Mutating a nanobody against a HEAT repeat protein

The target was a HEAT repeat domain-containing protein from Planctomycetia, possibly a single domain of it.

Target sequence: MNADSQKFISELPNLLRLLAVPTTTHTAPELWNRIDAFGWEECYPVLLGALESNDSDVKQLVLSVICYAADTHGNEFVQPFESVVLALLEDEDRLVRMSAVLAVESLRAFEPEFVAALRFIVGYDEPILASQALITLLELDIDRSVILELAPLFRK

Starting nanobody, numbered sequentially along its chain: QVKLQESGGGLVQPGESLTLSCAVSVRISSTWVMGWYRQAPGKQREMVASIGSDGSTNYLDSVKGRFTVSRDNTKNTVKLQMNSLKPEDTAIYYCNALRVLLGLSYDYWGQGTQVTVSS

In silico complex, binder last:
Amino acid sequence: MNADSQKFISELPNLLRLLAVPTTTHTAPELWNRIDAFGWEECYPVLLGALESNDSDVKQLVLSVICYAADTHGNEFVQPFESVVLALLEDEDRLVRMSAVLAVESLRAFEPEFVAALRFIVGYDEPILASQALITLLELDIDRSVILELAPLFRK
Amino acid sequence: QVKLQESGGGLVQPGESLTLSCAVSVRISSTWVMGWYRQAPGKQREMVASIGSDGSTNYLDSVKGRFTVSRDNTKNTVKLQMNSLKPEDTAIYYCNALRVLLGLSYDYWGQGTQVTVSS
Repeated sequence: MNADSQKFISELPNLLRLLAVPTTTHTAPELWNRIDAFGWEECYPVLLGALESNDSDVKQLVLSVICYAADTHGNEFVQPFESVVLALLEDEDRLVRMSAVLAVESLRAFEPEFVAALRFIVGYDEPILASQALITLLELDIDRSVILELAPLFRK
Repeated sequence: QVKLQESGGGLVQPGESLTLSCAVSVRISSTWVMGWYRQAPGKQREMVASIGSDGSTNYLDSVKGRFTVSRDNTKNTVKLQMNSLKPEDTAIYYCNALRVLLGLSYDYWGQGTQVTVSS
């Protein structure tokens, strides 16, 4: 690893904080391209640390990069983030929870624990999050019987 | 891998019609807004038409009544019907797919297709 590579890793936490506000439609793609060109495995500990931090804006940025990577390159490059995304469905910040719900769709994460977390959001979270969680369950092609169980909890 | 491929451009006479098509490589869902943009030489790229997953549309004022955008989510295609074409419509036309996330968005662009309306 040369000096420029060591500098990128050491500066990545600050770069994430700087890019999280303000963002554009280019922010996540450009950040992903730099992470991918450098080697996402080398960046993984920094990205995971950001998702486990108290910085809601940085969490949202990293979740959007994960969504972009999954949409662009498929799930295998971002599969290691599935467990932290599951935890973020219970984050205290509503915007982080919403970003996590959208990340479940991009990751195609339909394991039972994800389905259960989404069902809880449908039943007990804010209307906007509940609506998106239901849409995400539908996009994951979840069994019709699961959807019918949720219907009494979801009011139009 | 999201890829957008435009087709249907070409050279036409004023008053004629063209249909542009955009093939999208992945399923476009409720969080995607599809659109058409154009860029004439020496000018900035401008939005021509957009269409949300619910079918809601927006148009540049100068093309209202002449252009119609539509999407077919089962075929993963977006179309722009361009009627009554004018020399001022000459531009490279780009398909855009915008994924709308709360707080942060990102988009994808096609490579563009040339539409030339002879003067």

Every structure and binding outcome described here was predicted by computation rather than measured.

1. With Ser29His+Arg99Lys+Ser105His, the predicted complex seemed more loosely bound. In the parent sequence, CDR1's Ser29 hydrogen-bonded to target Glu105, while CDR3's Ser105 only grazed the target. Arg99, also in CDR3, formed salt bridges with target Asp71 and Glu105 and hydrogen bonds to target Ser106 and the target's Leu102 backbone. Lysine keeps the charge but has fewer hydrogen-bond donors. The candidate could not be placed reliably, however, and no mutation could be singled out.

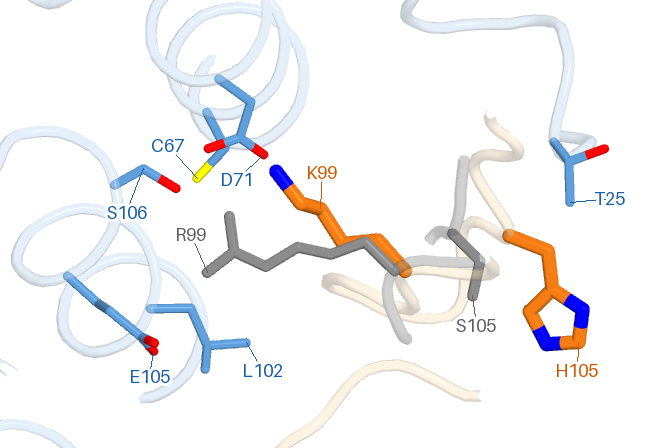
Arg99Lys and Ser105His overlaid on the parent pose near target Asp71 and Glu105, with old side chains gray, new ones orange and target residues blue. Throughout, dashed lines are the polar contacts of just the one model drawn; the discussion ignores those that don't recur across predictions.

2. Relative to the parent sequence, Ser105Arg made the nanobody a poorer predicted binder. The serine had merely brushed target Thr24 and Thr25, which offered little explanation. A long, charged side chain may fit badly here, but no trustworthy pose emerged to show it.

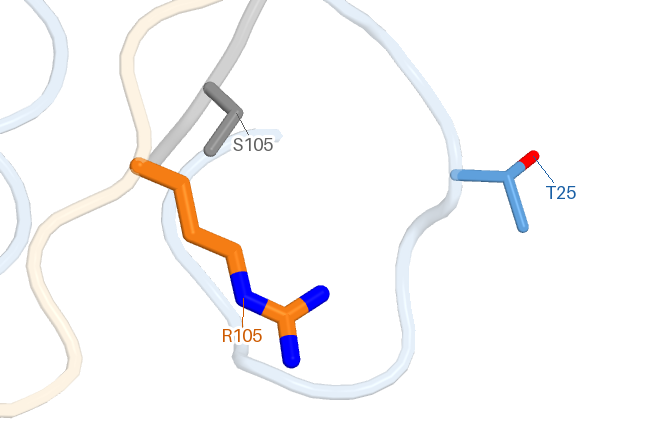
Ser105Arg beside target Thr25.

3. Asp107Glu, compared with the parent sequence, produced looser predicted binding. This CDR3 aspartate hardly reached target Thr25, and glutamate adds only a methylene group. The candidate's placement was uncertain and the loss unexplained, so the starting sequence remained the parent.

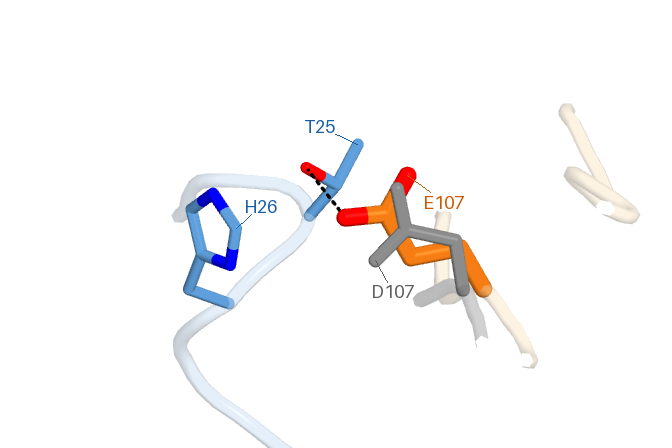
Asp107Glu near target Thr25 and His26.

4. With Arg99Val+Leu101Ile+Leu104Lys, the modelled complex seemed less tightly bound. In CDR3, Leu101 had rested against target Ser64 and Leu102, and Leu104 against target Thr23, Leu61 and Ser64. Valine cannot make Arg99's salt bridges, isoleucine branches differently, and lysine brings charge to a spot suited to leucine. Any of these might have hurt, and there was no dependable pose to inspect.

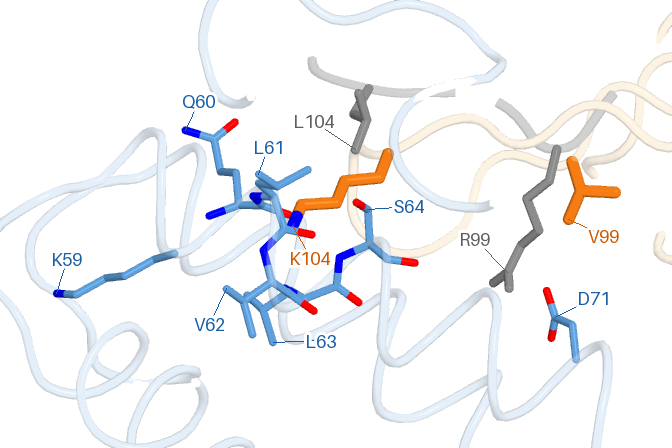
Leu104Lys and Arg99Val overlaid on the parent pose, with target Leu61, Ser64 and Asp71.

5. Relative to the parent sequence, Gly103Arg made the nanobody a far better predicted binder. The CDR3 glycine had scarcely met target Thr23 and Gln60. Arginine formed a salt bridge with target Asp57, hydrogen-bonded to Gln60 and the backbones of Ala20 and Asp57, and lay against Gln60 and Leu61. Its long stem and charged tip apparently suited this unused patch. Binder Tyr106 traded packing on target Pro29 and Cys67 for Asp71, and binder Leu104 left target Thr23. This candidate became the parent sequence.

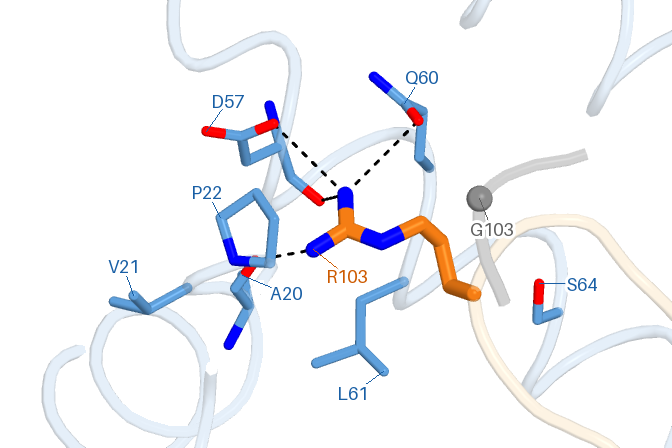
Gly103Arg among target Ala20, Asp57, Gln60 and Leu61.

6. Val100Leu, compared with the parent sequence, produced roughly equivalent predicted binding. Despite sitting in CDR3, neither side chain made lasting contact with the target, which probably explained the indifference. The parent sequence was kept.

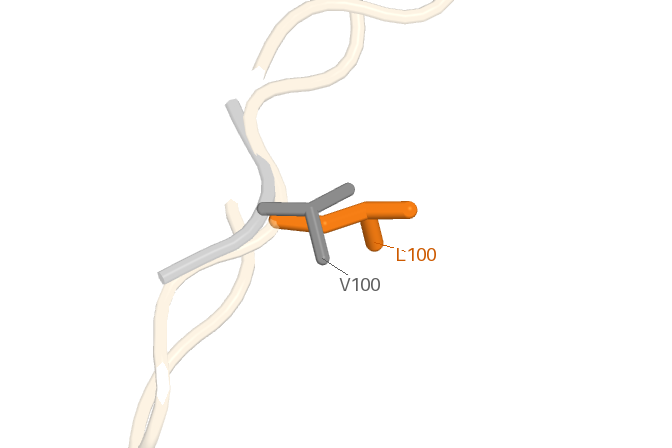
Val100Leu, with no target residue close enough to draw.

7. With Ile28Leu+Thr57Ala+Val100Leu, the predicted complex seemed about as tightly bound. CDR1's Ile28 had only skimmed target Glu139, and leucine found no steady partner. Position 57 in CDR2 and position 100 lacked stable target contacts before and after, so the interface had little to gain or lose. The parent sequence stayed unchanged.

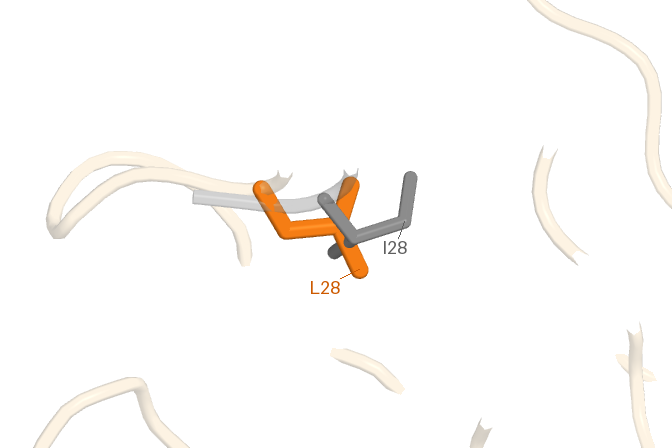
Ile28Leu, with no target residue within drawing range.

8. Relative to the parent sequence, Ile28Leu+Val100Leu+Tyr108Met made the nanobody a better predicted binder. At the end of CDR3, Tyr108 had packed against target Asp71 and Thr72 and hydrogen-bonded to Thr72; the flexible methionine kept only the Thr72 packing. Leu28 lightly brushed target Glu105, Arg108 and Leu140, and Leu100 still had no steady contact. In CDR1, Val26 gained packing on target Arg108, while Arg27 made a backbone hydrogen bond to Arg108 and moved from target Glu139 to Leu140. That resettling may have supplied the gain. Candidate 7 hinted that methionine mattered, but it was never tested alone. All three mutations entered the parent sequence.

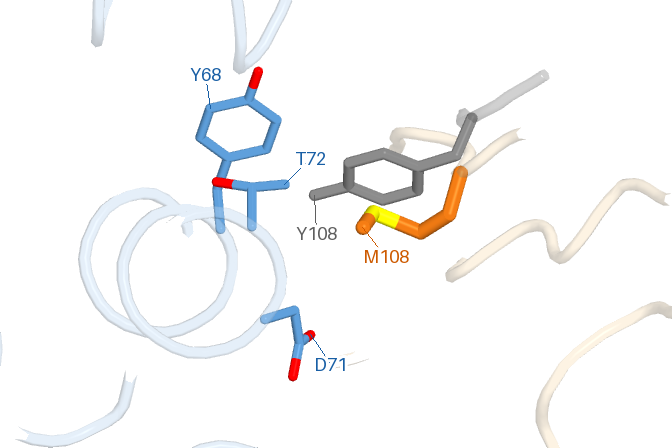
Tyr108Met beside target Tyr68, Asp71 and Thr72.

9. Leu28Tyr+Ser30His+Arg103Tyr, compared with the parent sequence, produced much looser predicted binding. Tyr103 hydrogen-bonded to target Asp57 and, through its backbone, Thr23, but lacked arginine's salt bridge and contacts with Ala20, Gln60 and Leu61. In CDR1, His30 leaned on target Ile135 in place of serine's hydrogen bonds to Glu139, while Tyr28 stayed peripheral. Binder Trp32 lost its bond to target Glu105. A new salt bridge from binder Arg27 to target Asp143 apparently could not offset the combined losses.

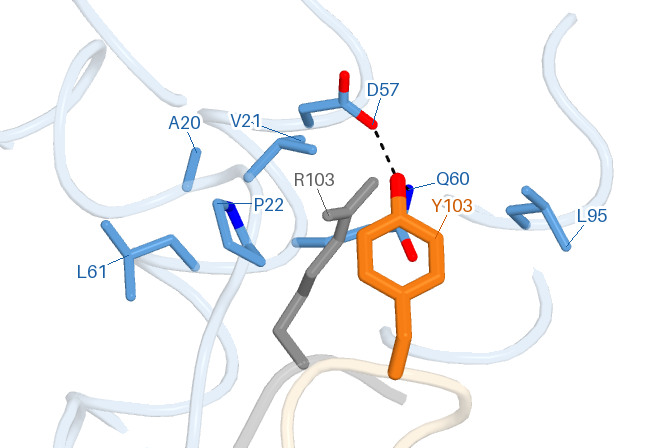
Arg103Tyr near target Ala20, Asp57, Gln60 and Leu61.

10. With Arg27Tyr+Leu28Arg+Trp32Lys, all in CDR1, the modelled complex seemed far more loosely bound. Trp32 had packed against target Asp71 and hydrogen-bonded to Glu105, whereas lysine held on to nothing. Tyr27 exchanged target Arg108 and Leu140 for Glu139. The formerly marginal position 28 gained a salt bridge with target Asp71 but brought positive charge close to Arg108, a likely repulsion. Binder Val26 and Ser30 also lost their contacts, suggesting a disturbance across the loop, though Ser29 found target Gln132.

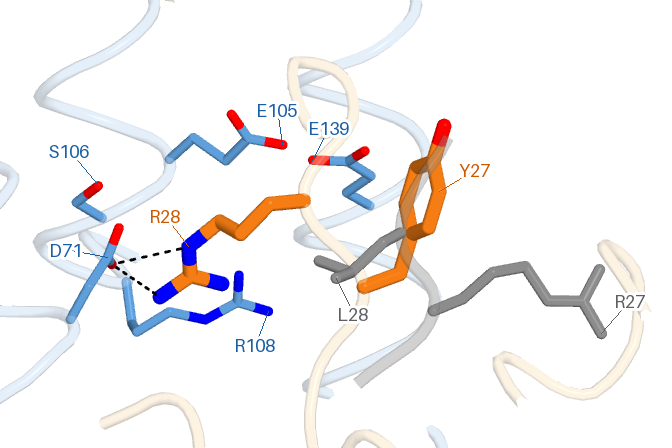
Arg27Tyr and Leu28Arg, with the parent overlaid on the new pose, near target Asp71, Arg108 and Glu139.

11. Relative to the parent sequence, Tyr106Ile made the nanobody a much poorer predicted binder. This CDR3 tyrosine had packed against target Ala28, Cys67, Tyr68 and Asp71, hydrogen-bonding to Asp71 and the backbones of Cys67 and Tyr68. Isoleucine retained only the Cys67 and Tyr68 packing, and binder Arg27 lost its hold on target Arg108 and Leu140. The site seemed to favor a broad ring with a polar tip, so tyrosine stayed.

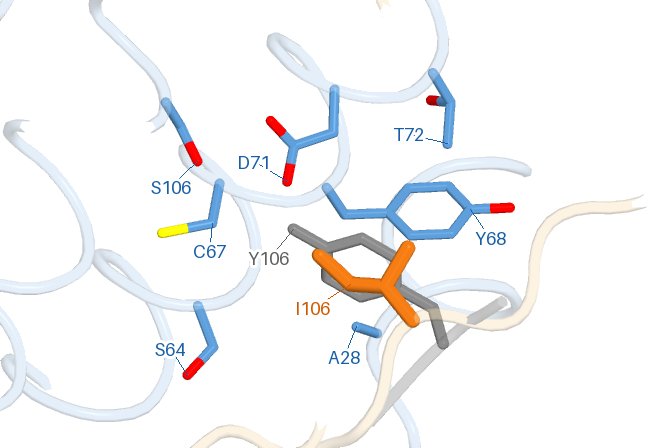
Tyr106Ile among target Ala28, Cys67, Tyr68 and Asp71.

12. Arg27Tyr, compared with the parent sequence, produced looser predicted binding. As in candidate 10, tyrosine settled against target Glu139, giving up the Leu140 packing and the backbone bond to Arg108. Binder Ser29 lost its backbone bond to target Glu105, and Ser30 its bonds to Glu139. Since a side-chain swap removed backbone interactions, arginine probably helped position the loop.

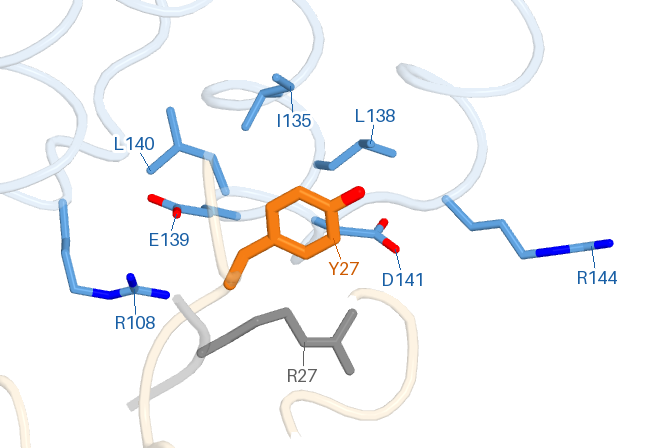
Arg27Tyr near target Arg108, Glu139 and Leu140.

13. With Arg27Trp+Thr31His+Arg99Met, the predicted complex seemed far less tightly bound. Rings replaced Arg27, which had met target Arg108 and Leu140, and CDR1's Thr31, which had rested on target Ile135. Methionine is long but uncharged, and cannot reproduce Arg99's salt bridges with target Asp71 and Glu105. No reliable pose was found, and the mutations' effects could not be separated.

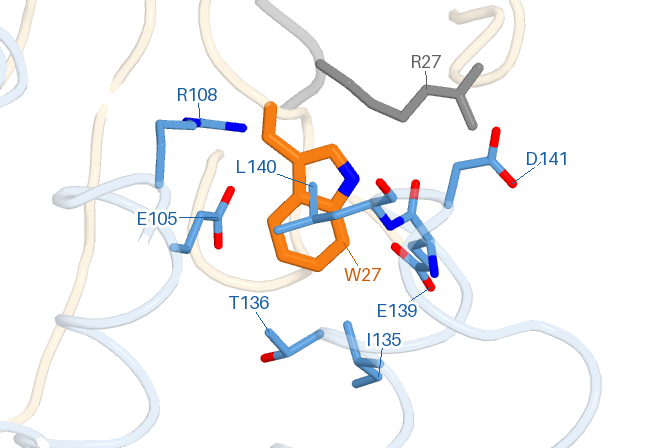
Arg27Trp overlaid on the parent pose, near target Arg108, Glu139 and Leu140.

14. Relative to the parent sequence, Ser29Phe+Leu102Tyr+Met108Val made the nanobody a far weaker predicted binder. Ser29 had hydrogen-bonded to target Glu105 and touched Leu140; phenylalanine kept neither. CDR3's Tyr102 still packed against target Leu95 and Met98, as leucine had, but the shorter Val108 left target Thr72 and only grazed Tyr68. The pose shifted, separating binder Gln1 from target Thr72 and binder Val26 from target Arg108. New contacts from binder Arg27 and Leu28 apparently did not compensate.

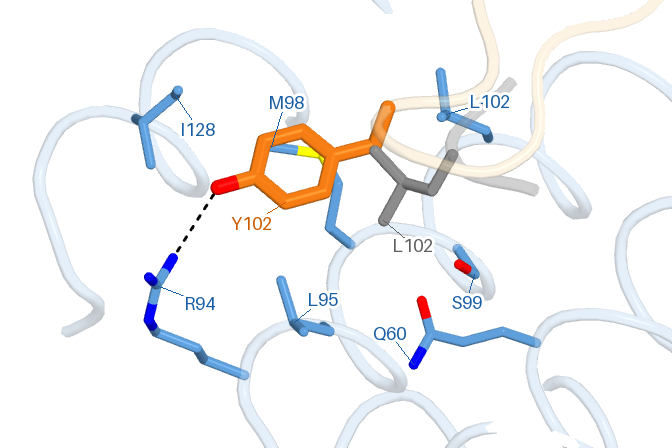
Leu102Tyr beside target Leu95 and Met98.

15. Ser30Gln+Ser105His+Tyr106Phe, compared with the parent sequence, produced weaker predicted binding. Gln30 kept the backbone bond to target Glu139 but replaced serine's side-chain bond with packing. His105, like serine, barely reached target Ala28. Phe106 still lay against target Tyr68 and Asp71 but lost tyrosine's hydrogen bonds and other packing, and binder Arg103 lost its bond to target Gln60. The missing hydroxyl at 106 was a plausible contributor, though not isolated.

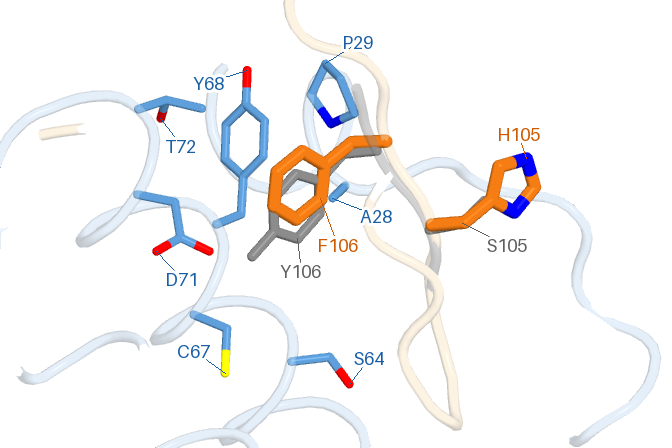
Tyr106Phe and Ser105His near target Ala28, Cys67, Tyr68 and Asp71.

16. With Arg99Pro, the modelled complex seemed much more loosely bound, and its pose could not be established. Proline cannot supply arginine's salt bridges to target Asp71 and Glu105 or its hydrogen bonds to target Leu102 and Ser106. It also constrains the backbone, so lost chemistry and altered loop shape may both have contributed.

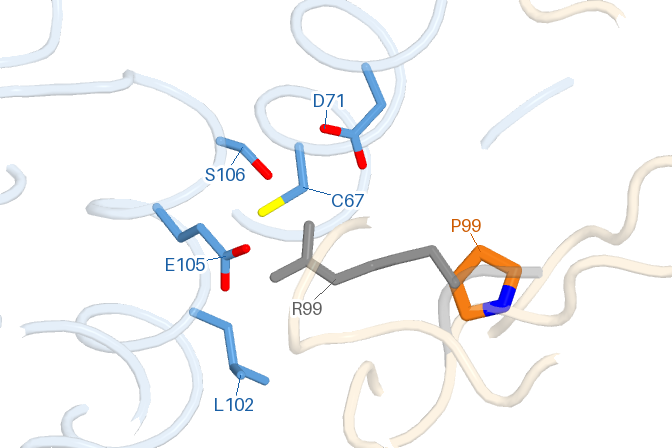
Arg99Pro near target Asp71, Leu102, Glu105 and Ser106.

The best design overall was candidate 8, carrying Ile28Leu+Val100Leu+Gly103Arg+Tyr108Met. It was predicted to bind far better than the starting nanobody, with a confidently modelled interface.

Final sequence: QVKLQESGGGLVQPGESLTLSCAVSVRLSSTWVMGWYRQAPGKQREMVASIGSDGSTNYLDSVKGRFTVSRDNTKNTVKLQMNSLKPEDTAIYYCNALRLLLRLSYDMWGQGTQVTVSS

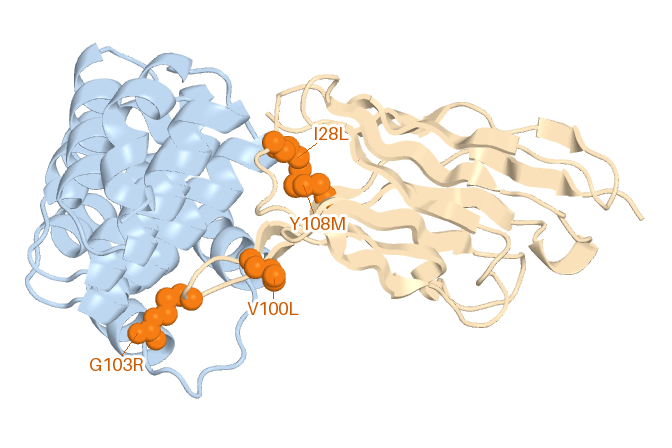
The whole final complex, with the target pale blue, the binder pale orange and side chains that differ from the start as orange spheres.

For this target, the predictions favored a CDR3 that paired arginines with acidic patches: Arg103 for target Asp57, and Arg99 for target Asp71 and Glu105. They also favored Tyr106, with its ring and hydroxyl against target Cys67, Tyr68 and Asp71. Binder leucines 101, 102 and 104 supplied nonpolar packing around target Leu61, Ser64, Leu95 and Met98, though none was changed alone.

In CDR1, the favored arrangement had Arg27 by target Arg108 and Leu140, small polar Ser29 and Ser30 bonding to target Glu105 and Glu139, and Trp32 against target Asp71 and Glu105. The binder's N-terminus and Met108 covered target Thr72, while position 100 accepted valine or leucine.

The predictions argued against replacing Arg99, Arg103 or Tyr106, putting aromatic side chains at binder positions 27 to 31, and bringing positive charge near target Arg108, although much of that evidence came from combined mutations. They also favored leaving binder Ser105 and Asp107 alone, since lengthening either weakened predicted binding even though both hardly touched the target.